The starting design is a 76-residue minibinder that lays its third strand along a strand of the target, pairing backbone to backbone. The target is an F-box protein At3g26010-like beta-propeller domain-containing protein from Lactuca.

Target sequence: MDCPRYKVVCIRYIKRDEDRLQIQIYSSETGKWKISEQFFSAPYHTDFREGVYLHHAIHWVPSNGNPCYFKLDTEELKFLPSVVGVNGPIYFGESRGHLHLVSRKWADRGERHLQLNVYEMLNDYSGWFLKYRVELDELLNAYPQMIQTIKVIGRDQDPSIPQLYNYSVLDVVRGEEDDETFMAIFIPGKIIKYSMRKTSHIVTSL

Starting binder: LKKSKLKAKREGNKIIVSGDRDVFKEMSEDDDNVDLNIFLFLPYKLGDKTVVQSQIVKKRAGKPGPAEAIFTLPKQ

Backbone model:
């Protein structure tokens, strides 16, 4: 039999006005659905986003809820620590057995500056640590297509509005060493392999 | 345990996850939209990563028909 085995995990709210989630699991091996007996909490309308598989579990970093994971073997949902001051990361993924988050460090003013923070989850799931600070100002200079122009008819540009850039983080790919680790960045017309060299990591800690 | 009102089946290279209209009545009594977050886990890798596909099935009050997510399996 050449058909792959699969599972379906469905997450839904039980009732309106309650922050309780129900999880239902289908297994192709049994042909049956199971409803988890555990109740789970998340703010109503939480966007779970895409799941990331690692260690027999699906992991999520929702836009407005706590990070969590669902173990496929035990059928248990557990919560992870959040990163202080990070809501809605711009990338969540796995590479070489490690979970990574990427967030933009927002600027105090509308200055032209792009810094990304790369966090990694500790192996015991006890917390996230800042692994790299990635300063992308050289990309902004080299690729002006990353800079959005916002036209405000009849008004000066409000300096409190954050500068928007045309980019996305496609992947964080872990190498055996830091000089083999890179971030794949999409910009209009190009995909850039941005290396995680020591100098981009060291500069700001002191 | 309550019986699930969801269905899953495989048809060729597709996996279809669905719920009939009654699965949403409990959540949309006040005409709110109902979202099901559906995650398909497949035991294969794309590059170095095990594949998880996801969809949000949105059911709006007054819309006809069942809610469905259709996942297309990659050729292996």
């Amino acid at each position: 039999m050449d058909c792959p085995r699969y599972k379906v995990v469905c997450i839904r709210y039980i009732k309106r006005d309650e922050d309780r989630l129900q999880i239902q699991i289908y297994s192709s091996e049994t042909g049956k659905w199971k409803i988890s007996e555990q109740f789970f909490s998340a703010p109503y309308h939480t966007d779970f986003r895409e799941g990331v598989y690692l260690h027999h579990a699906i992991h999520w970093v929702p836009s407005n809820g706590n990070p969590c994971y669902f173990k496929l073997d035990t059928e248990e949902l557990k919560f992870l620590p959040s990163v202080v001051g990070v809501n809605g990361p711009i990338y969540f993924g796995e590479s070489r057995g490690h979970l990574h988050l990427v967030s933009r460090k927002w600027a105090d003013r509308g200055e032209r500056h792009l810094q990304l923070n790369v966090y990694e989850m500790l192996n015991d799931y006890s917390g996230w640590f800042l692994k790299y600070r990635v300063e992308l100002d050289e990309l902004l200079n080299a690729y002006p297509q990353m800079i959005q122009t916002i036209k405000v008819i009849g008004r000066d540009q409000d300096p409190s509005i954050p500068q928007l850039y045309n980019y996305s983080v496609l992947d964080v790919v872990r190498g055996e060493e830091d000089d083999e680790t890179f971030m794949a960045i999409f910009i209009p017309g190009k995909i850039i392999k941005y290396s995680m060299r020591k100098t981009s990591h060291i500069v700001t800690s002191l | 345990l309550k019986k699930s009102k969801l269905k899953a089946k495989r048809e060729g290279n597709k996996i279809i996850v669905s719920g009939d209209r009654d699965v949403f009545k409990e959540m949309s009594e006040d005409d709110d939209n109902v979202d099901l977050n559906i995650f398909l886990f497949l035991p294969y890798k794309l590059g170095d990563k095990t594949v998880v596909q996801s969809q949000i099935v949105k059911k709006r009050a007054g819309k006809p028909g069942p809610a469905e997510a259709i996942f297309t399996l990659p050729k292996q």

Binder residues N37, F39 and F41 pair with target I11, V9 and K7. Binder S4, L6, A8 and V17 gather around target W33, while strand 4 rests against target Y53. These structures are computed, and every verdict on binding comes from a prediction about the interface rather than a measurement. Each round mutates the baseline, the best design so far, and only improvements are carried forward.

We begin with L6->D, replacing a loop leucine that lies against target C10 and W33 and hydrogen-bonds to W33 through its backbone. With aspartate installed, the design is predicted to be an inferior binder. Position 6 loses all steady contact, probably because a carboxylate is poorly suited to this nonpolar patch.

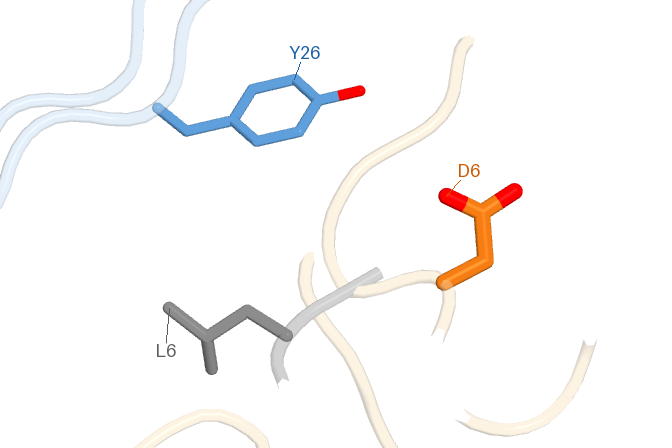
L6->D near target Y26, with the old binder superposed on the new pose, the old side chain gray, the new one orange and target residues blue. Each close-up shows one of several predicted models, with close polar atoms joined by dashes; some don't hold up in repeat predictions, and the text doesn't count them.

Next, K49->L replaces a strand 4 lysine that forms a salt bridge with target D171. This binder models as a weaker hit than the baseline. Leucine finds no lasting partner, and contacts gained elsewhere apparently cannot make up for the lost charge pair.

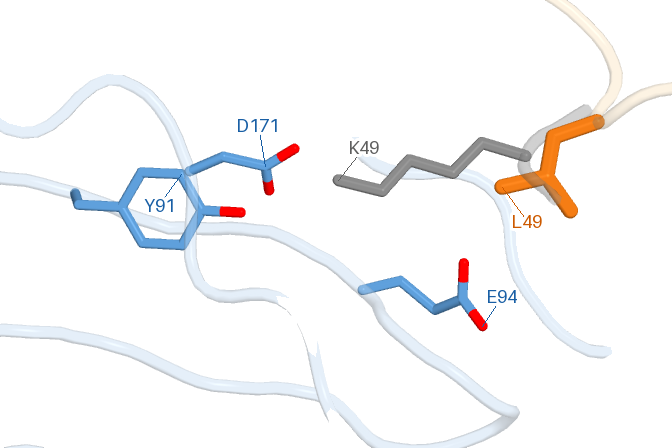
K49->L with target Y91, E94 and D171.

L40->Y changes a strand 3 residue that rests on target Y6. For predicted binding, the mutation is detrimental. The tyrosine reaches target G51, I58 and W60, hydrogen-bonds to W60 and the R49 backbone, and pairs with V9. Since V9 is the baseline partner of binder F39, the new contacts may come at the price of a displaced strand.

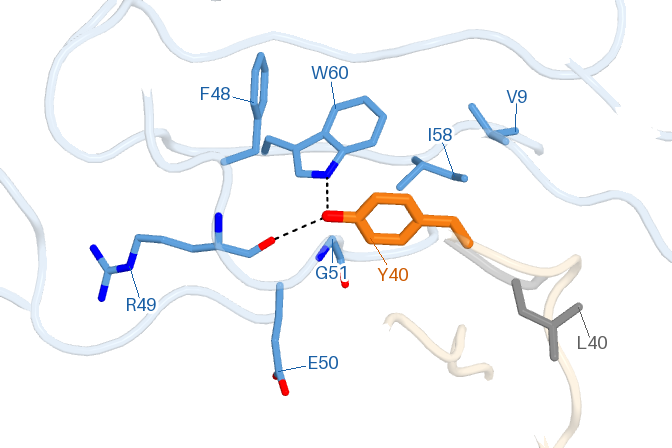
L40->Y among target V9, R49, G51, I58 and W60.

Back in the loop, L6->N replaces the leucine on target C10 and W33. Here, computed binding stays about where it was. Asparagine gives up C10 but keeps both interactions with W33 and hydrogen-bonds to target Q24. That suggests aspartate's problem is its charge more than its polarity.

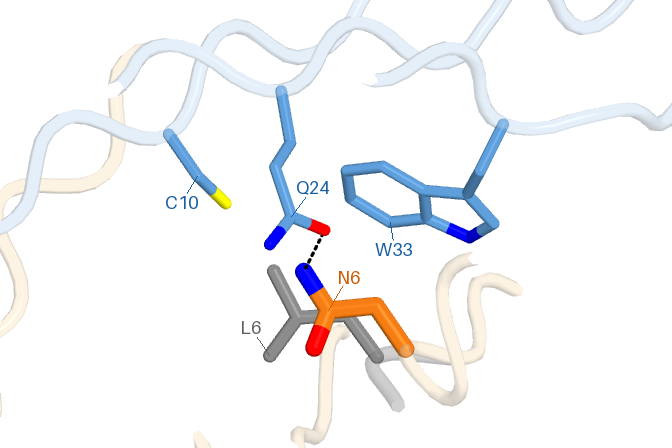
L6->N with target C10, Q24 and W33.

S54->D alters a strand 4 serine that only grazes target R49 and E50. The variant's predicted binding parallels the baseline. Aspartate forms a salt bridge with R49 and a hydrogen bond to the E50 backbone, gains perhaps offset by the cost of desolvating a charge.

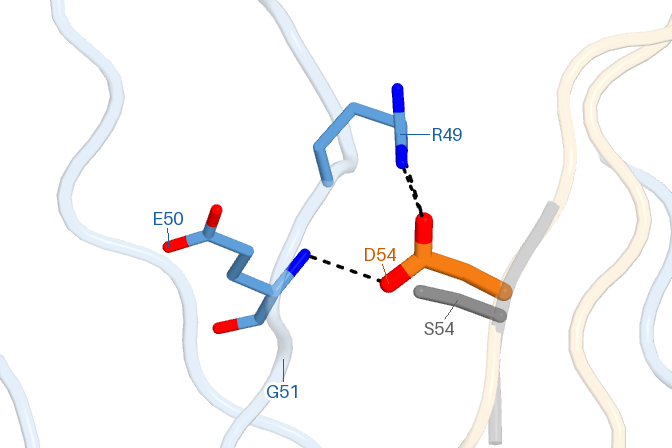
S54->D beside target R49, E50 and G51.

D20->L falls in helix 1, where the aspartate has no persistent contact with the target. In silico, it should raise affinity, and it joins the baseline. Leucine makes no steady contact either, so the effect looks indirect, perhaps through how the helix settles. Elsewhere, binder V23 gains packing against target R12, binder M27 pairs with the backbone of target R16, and binder N37 meets target F48.

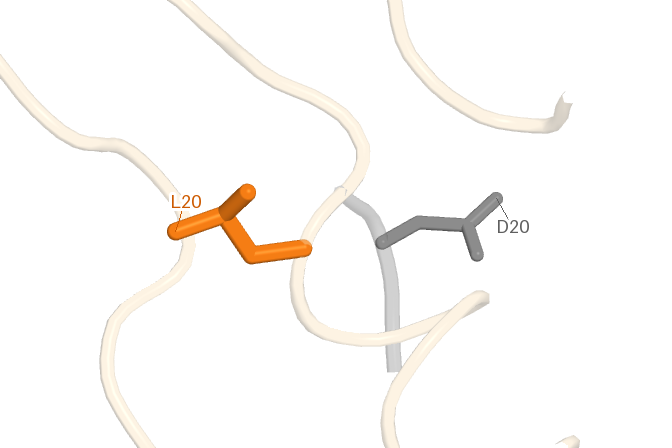
D20->L with the old binder superposed on the new pose and no target residue near enough to draw.

D32->Y replaces a loop aspartate that now forms a salt bridge with target R16. With tyrosine in place, we expect an equivalent binder. It lies against R16 and hydrogen-bonds to it, as binder S28 now does too, which looks like an even trade.

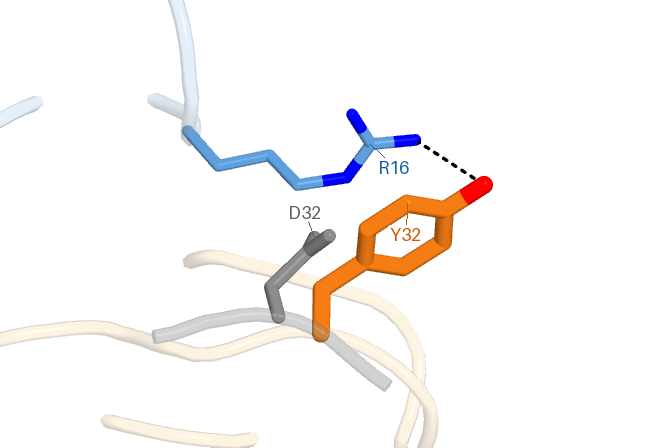
D32->Y beside target R16.

N37->V changes the strand 3 residue that pairs with target I11 and touches F48. The result is predicted to be a far weaker hit than the baseline. Valine keeps both interactions, so the local contacts do not explain the drop. Packing rearranges farther along, with binder F39 losing its packing on target V9 and binder V52 leaving target I58, which may contribute.

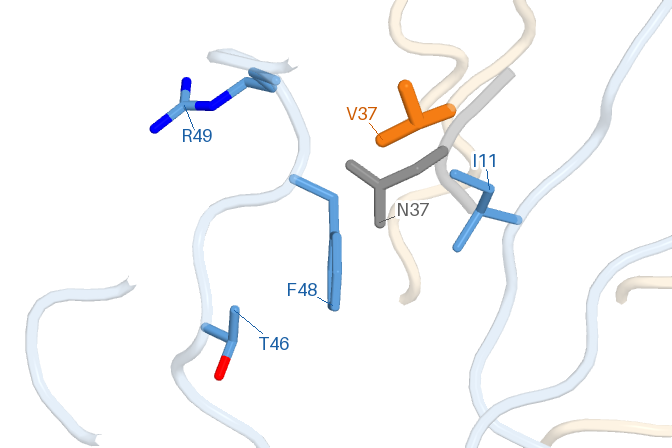
N37->V with target I11, T46, F48 and R49.

F41->A removes a strand 3 ring that sits against target K7, Y53 and L72. For modelled binding, this is neutral. Alanine retains the backbone bond to K7 and touches target I58, although binder M27 and D32 lose contacts with target R16. In this pose the backbone pairing seems to matter more than the ring.

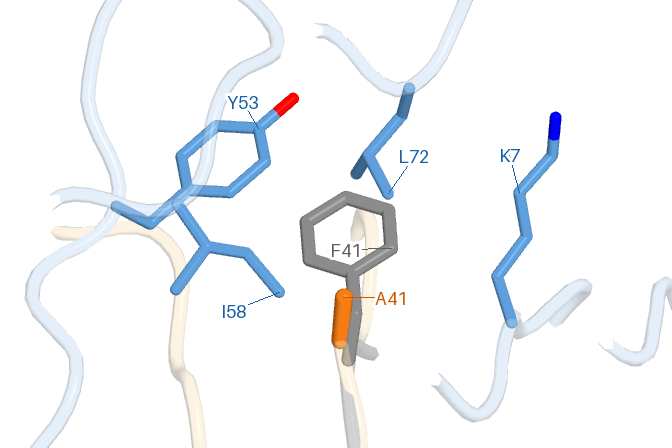
F41->A among target K7, Y53, I58 and L72.

K49->H revisits the lysine, which in this baseline bridges to target D171 and hydrogen-bonds to the E94 backbone. In this round, predicted binding gets worse. Histidine bonds to E94 but loses the salt bridge, and binder S54 lets go of target E50 and G51. Together with the leucine result, this suggests that the acidic patch prefers a long, positively charged side chain.

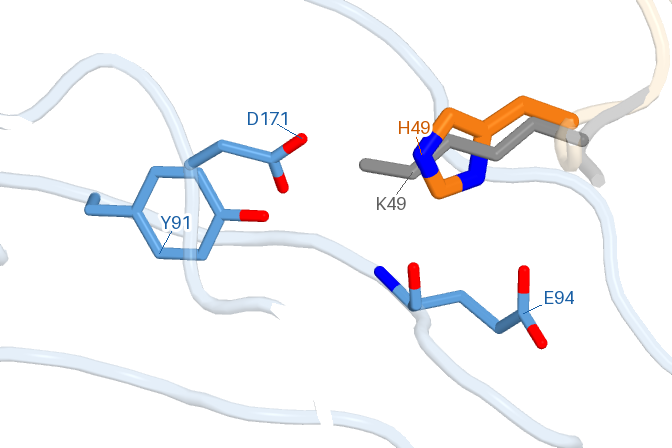
K49->H with target Y91, E94 and D171.

F39->M exchanges a strand 3 ring nestled against target V9, I11 and W60 for a flexible chain. The variant's computed binding underperforms the baseline. Methionine keeps those partners and adds I58, though binder V23, M27 and V52 each lose an interaction. A flat, rigid ring may simply fill this hydrophobic site better.

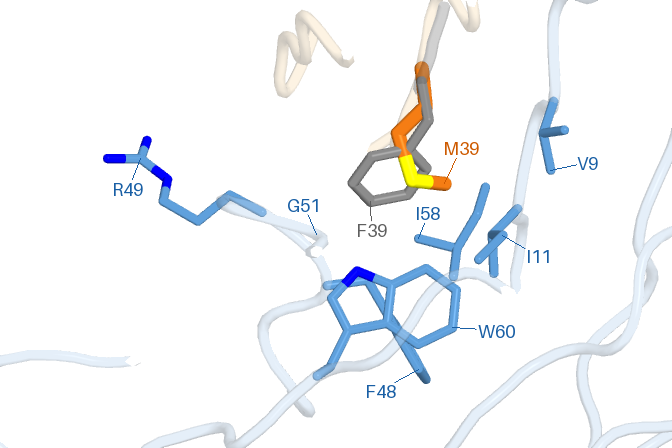
F39->M among target V9, I11, I58 and W60.

N37->H puts a ring in place of the asparagine beside target I11 and F48. With histidine installed, the model gives an inferior binder. Both contacts survive, and histidine also touches target D47 and bonds to the T46 backbone, while binder S54 loses its hydrogen bond to target E50. As with valine, the contacts offer no clear cause.

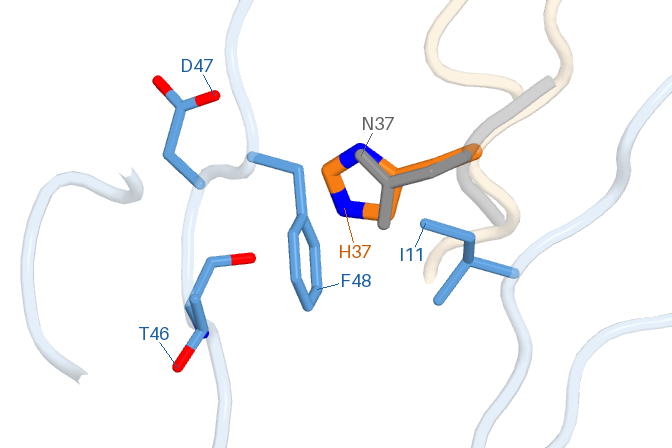
N37->H with target I11, T46, D47 and F48.

P43->I replaces a strand 3 proline that leans on target R5. For predicted binding this is beneficial, and it is carried forward alongside D20->L. The pose shifts and the strand slides by two residues, so binder F39, F41 and I43 now pair with target I11, V9 and K7. Isoleucine tucks against target V9, Y53, I58 and L72, while binder M27 and D32 release target R16. Proline has no backbone NH to donate, so a strand-favoring hydrophobic residue probably permits both the new pairing and the fuller packing.

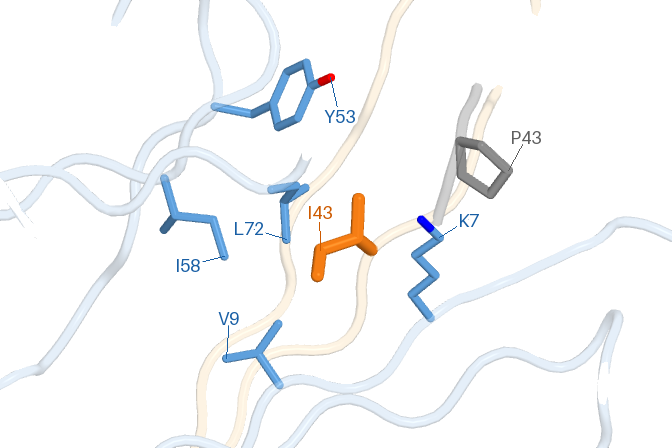
P43->I among target K7, V9, Y53, I58 and L72, with the old binder superposed on the new pose.

F41->H changes a ring that, in the new register, contacts target V9, I11, F48, I58 and W60. Modelled binding stays roughly where it was. Histidine keeps the V9 pairing and the packing on I58 and W60, and its hydrogen bonds to W60 and the F48 backbone plausibly compensate for the lost nonpolar contact.

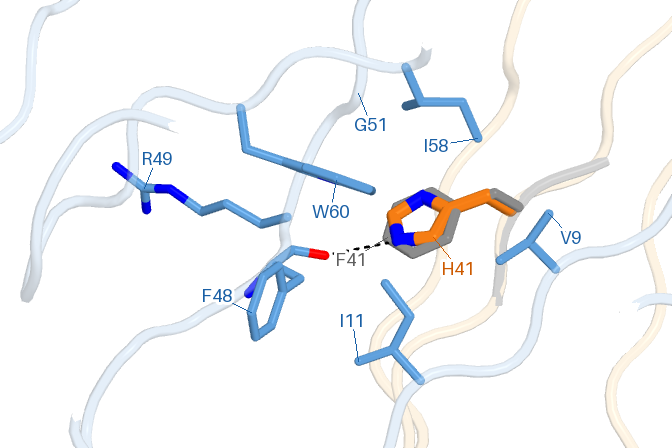
F41->H among target V9, I11, F48, I58 and W60.

R10->E reverses the charge of a strand 1 residue lying against target P4. This variant's predicted binding is on a par with the baseline. Glutamate turns to target C3 and Y6, hydrogen-bonding to the latter, so the site seems to accept either charge.

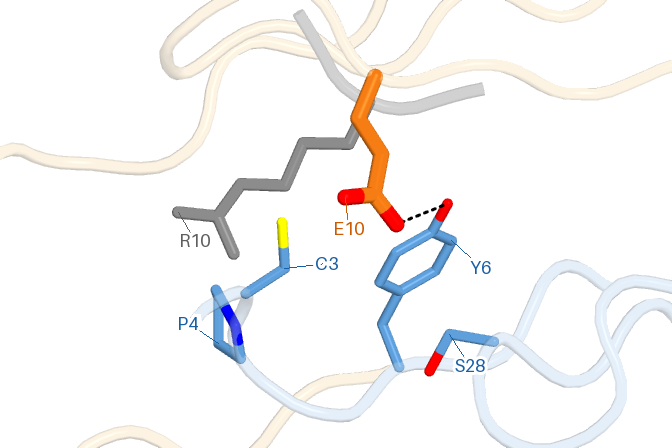
R10->E near target C3, P4, Y6 and S28.

L6->I moves the branch point of the loop side chain that touches target C10 and W33. In silico, it should not appreciably alter affinity. Isoleucine reproduces leucine's contacts, as one might expect from its similar size and chemistry, although binder V17 comes away from W33.

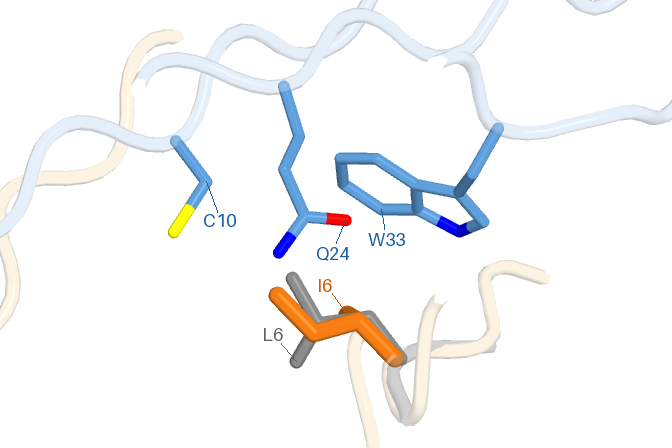
L6->I with target C10, Q24 and W33.

The best design overall carries D20->L and P43->I. It is predicted to bind far better than the starting design, and its interface is modelled with confidence.

Final binder: LKKSKLKAKREGNKIIVSGLRDVFKEMSEDDDNVDLNIFLFLIYKLGDKTVVQSQIVKKRAGKPGPAEAIFTLPKQ

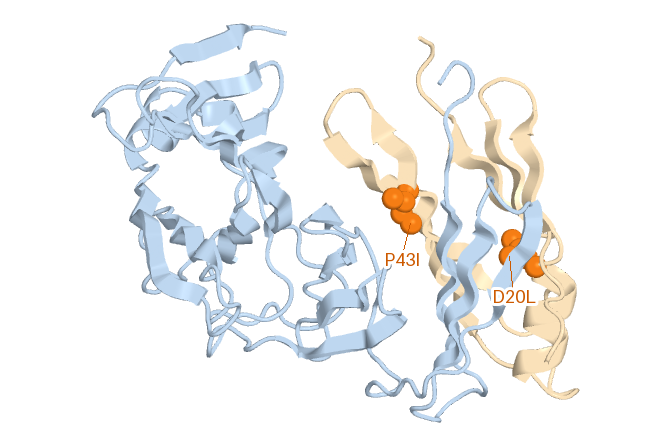
The final complex, with the target pale blue, the binder pale orange and the side chains from D20->L and P43->I as orange spheres.

For this target, the predictions favor a proline-free stretch of strand that pairs with target I11, V9 and K7 through binder positions 39, 41 and 43. An aromatic ring suits the site by target W60, where histidine can stand in for phenylalanine in the final register and methionine falls short in the earlier one. Isoleucine suits the neighboring site by target Y53 and L72.

Around that strand, they favor an uncharged residue at binder position 6 against target W33, lysine at 49 facing the target's acidic E94 and D171, and leucine over aspartate at 20, away from direct contact. They argue against aspartate at 6, losing the charge at 49 and, at least in the original register, tyrosine at 40 or valine or histidine at 37. Extra polar contacts at the rim bring no clear predicted gain by themselves.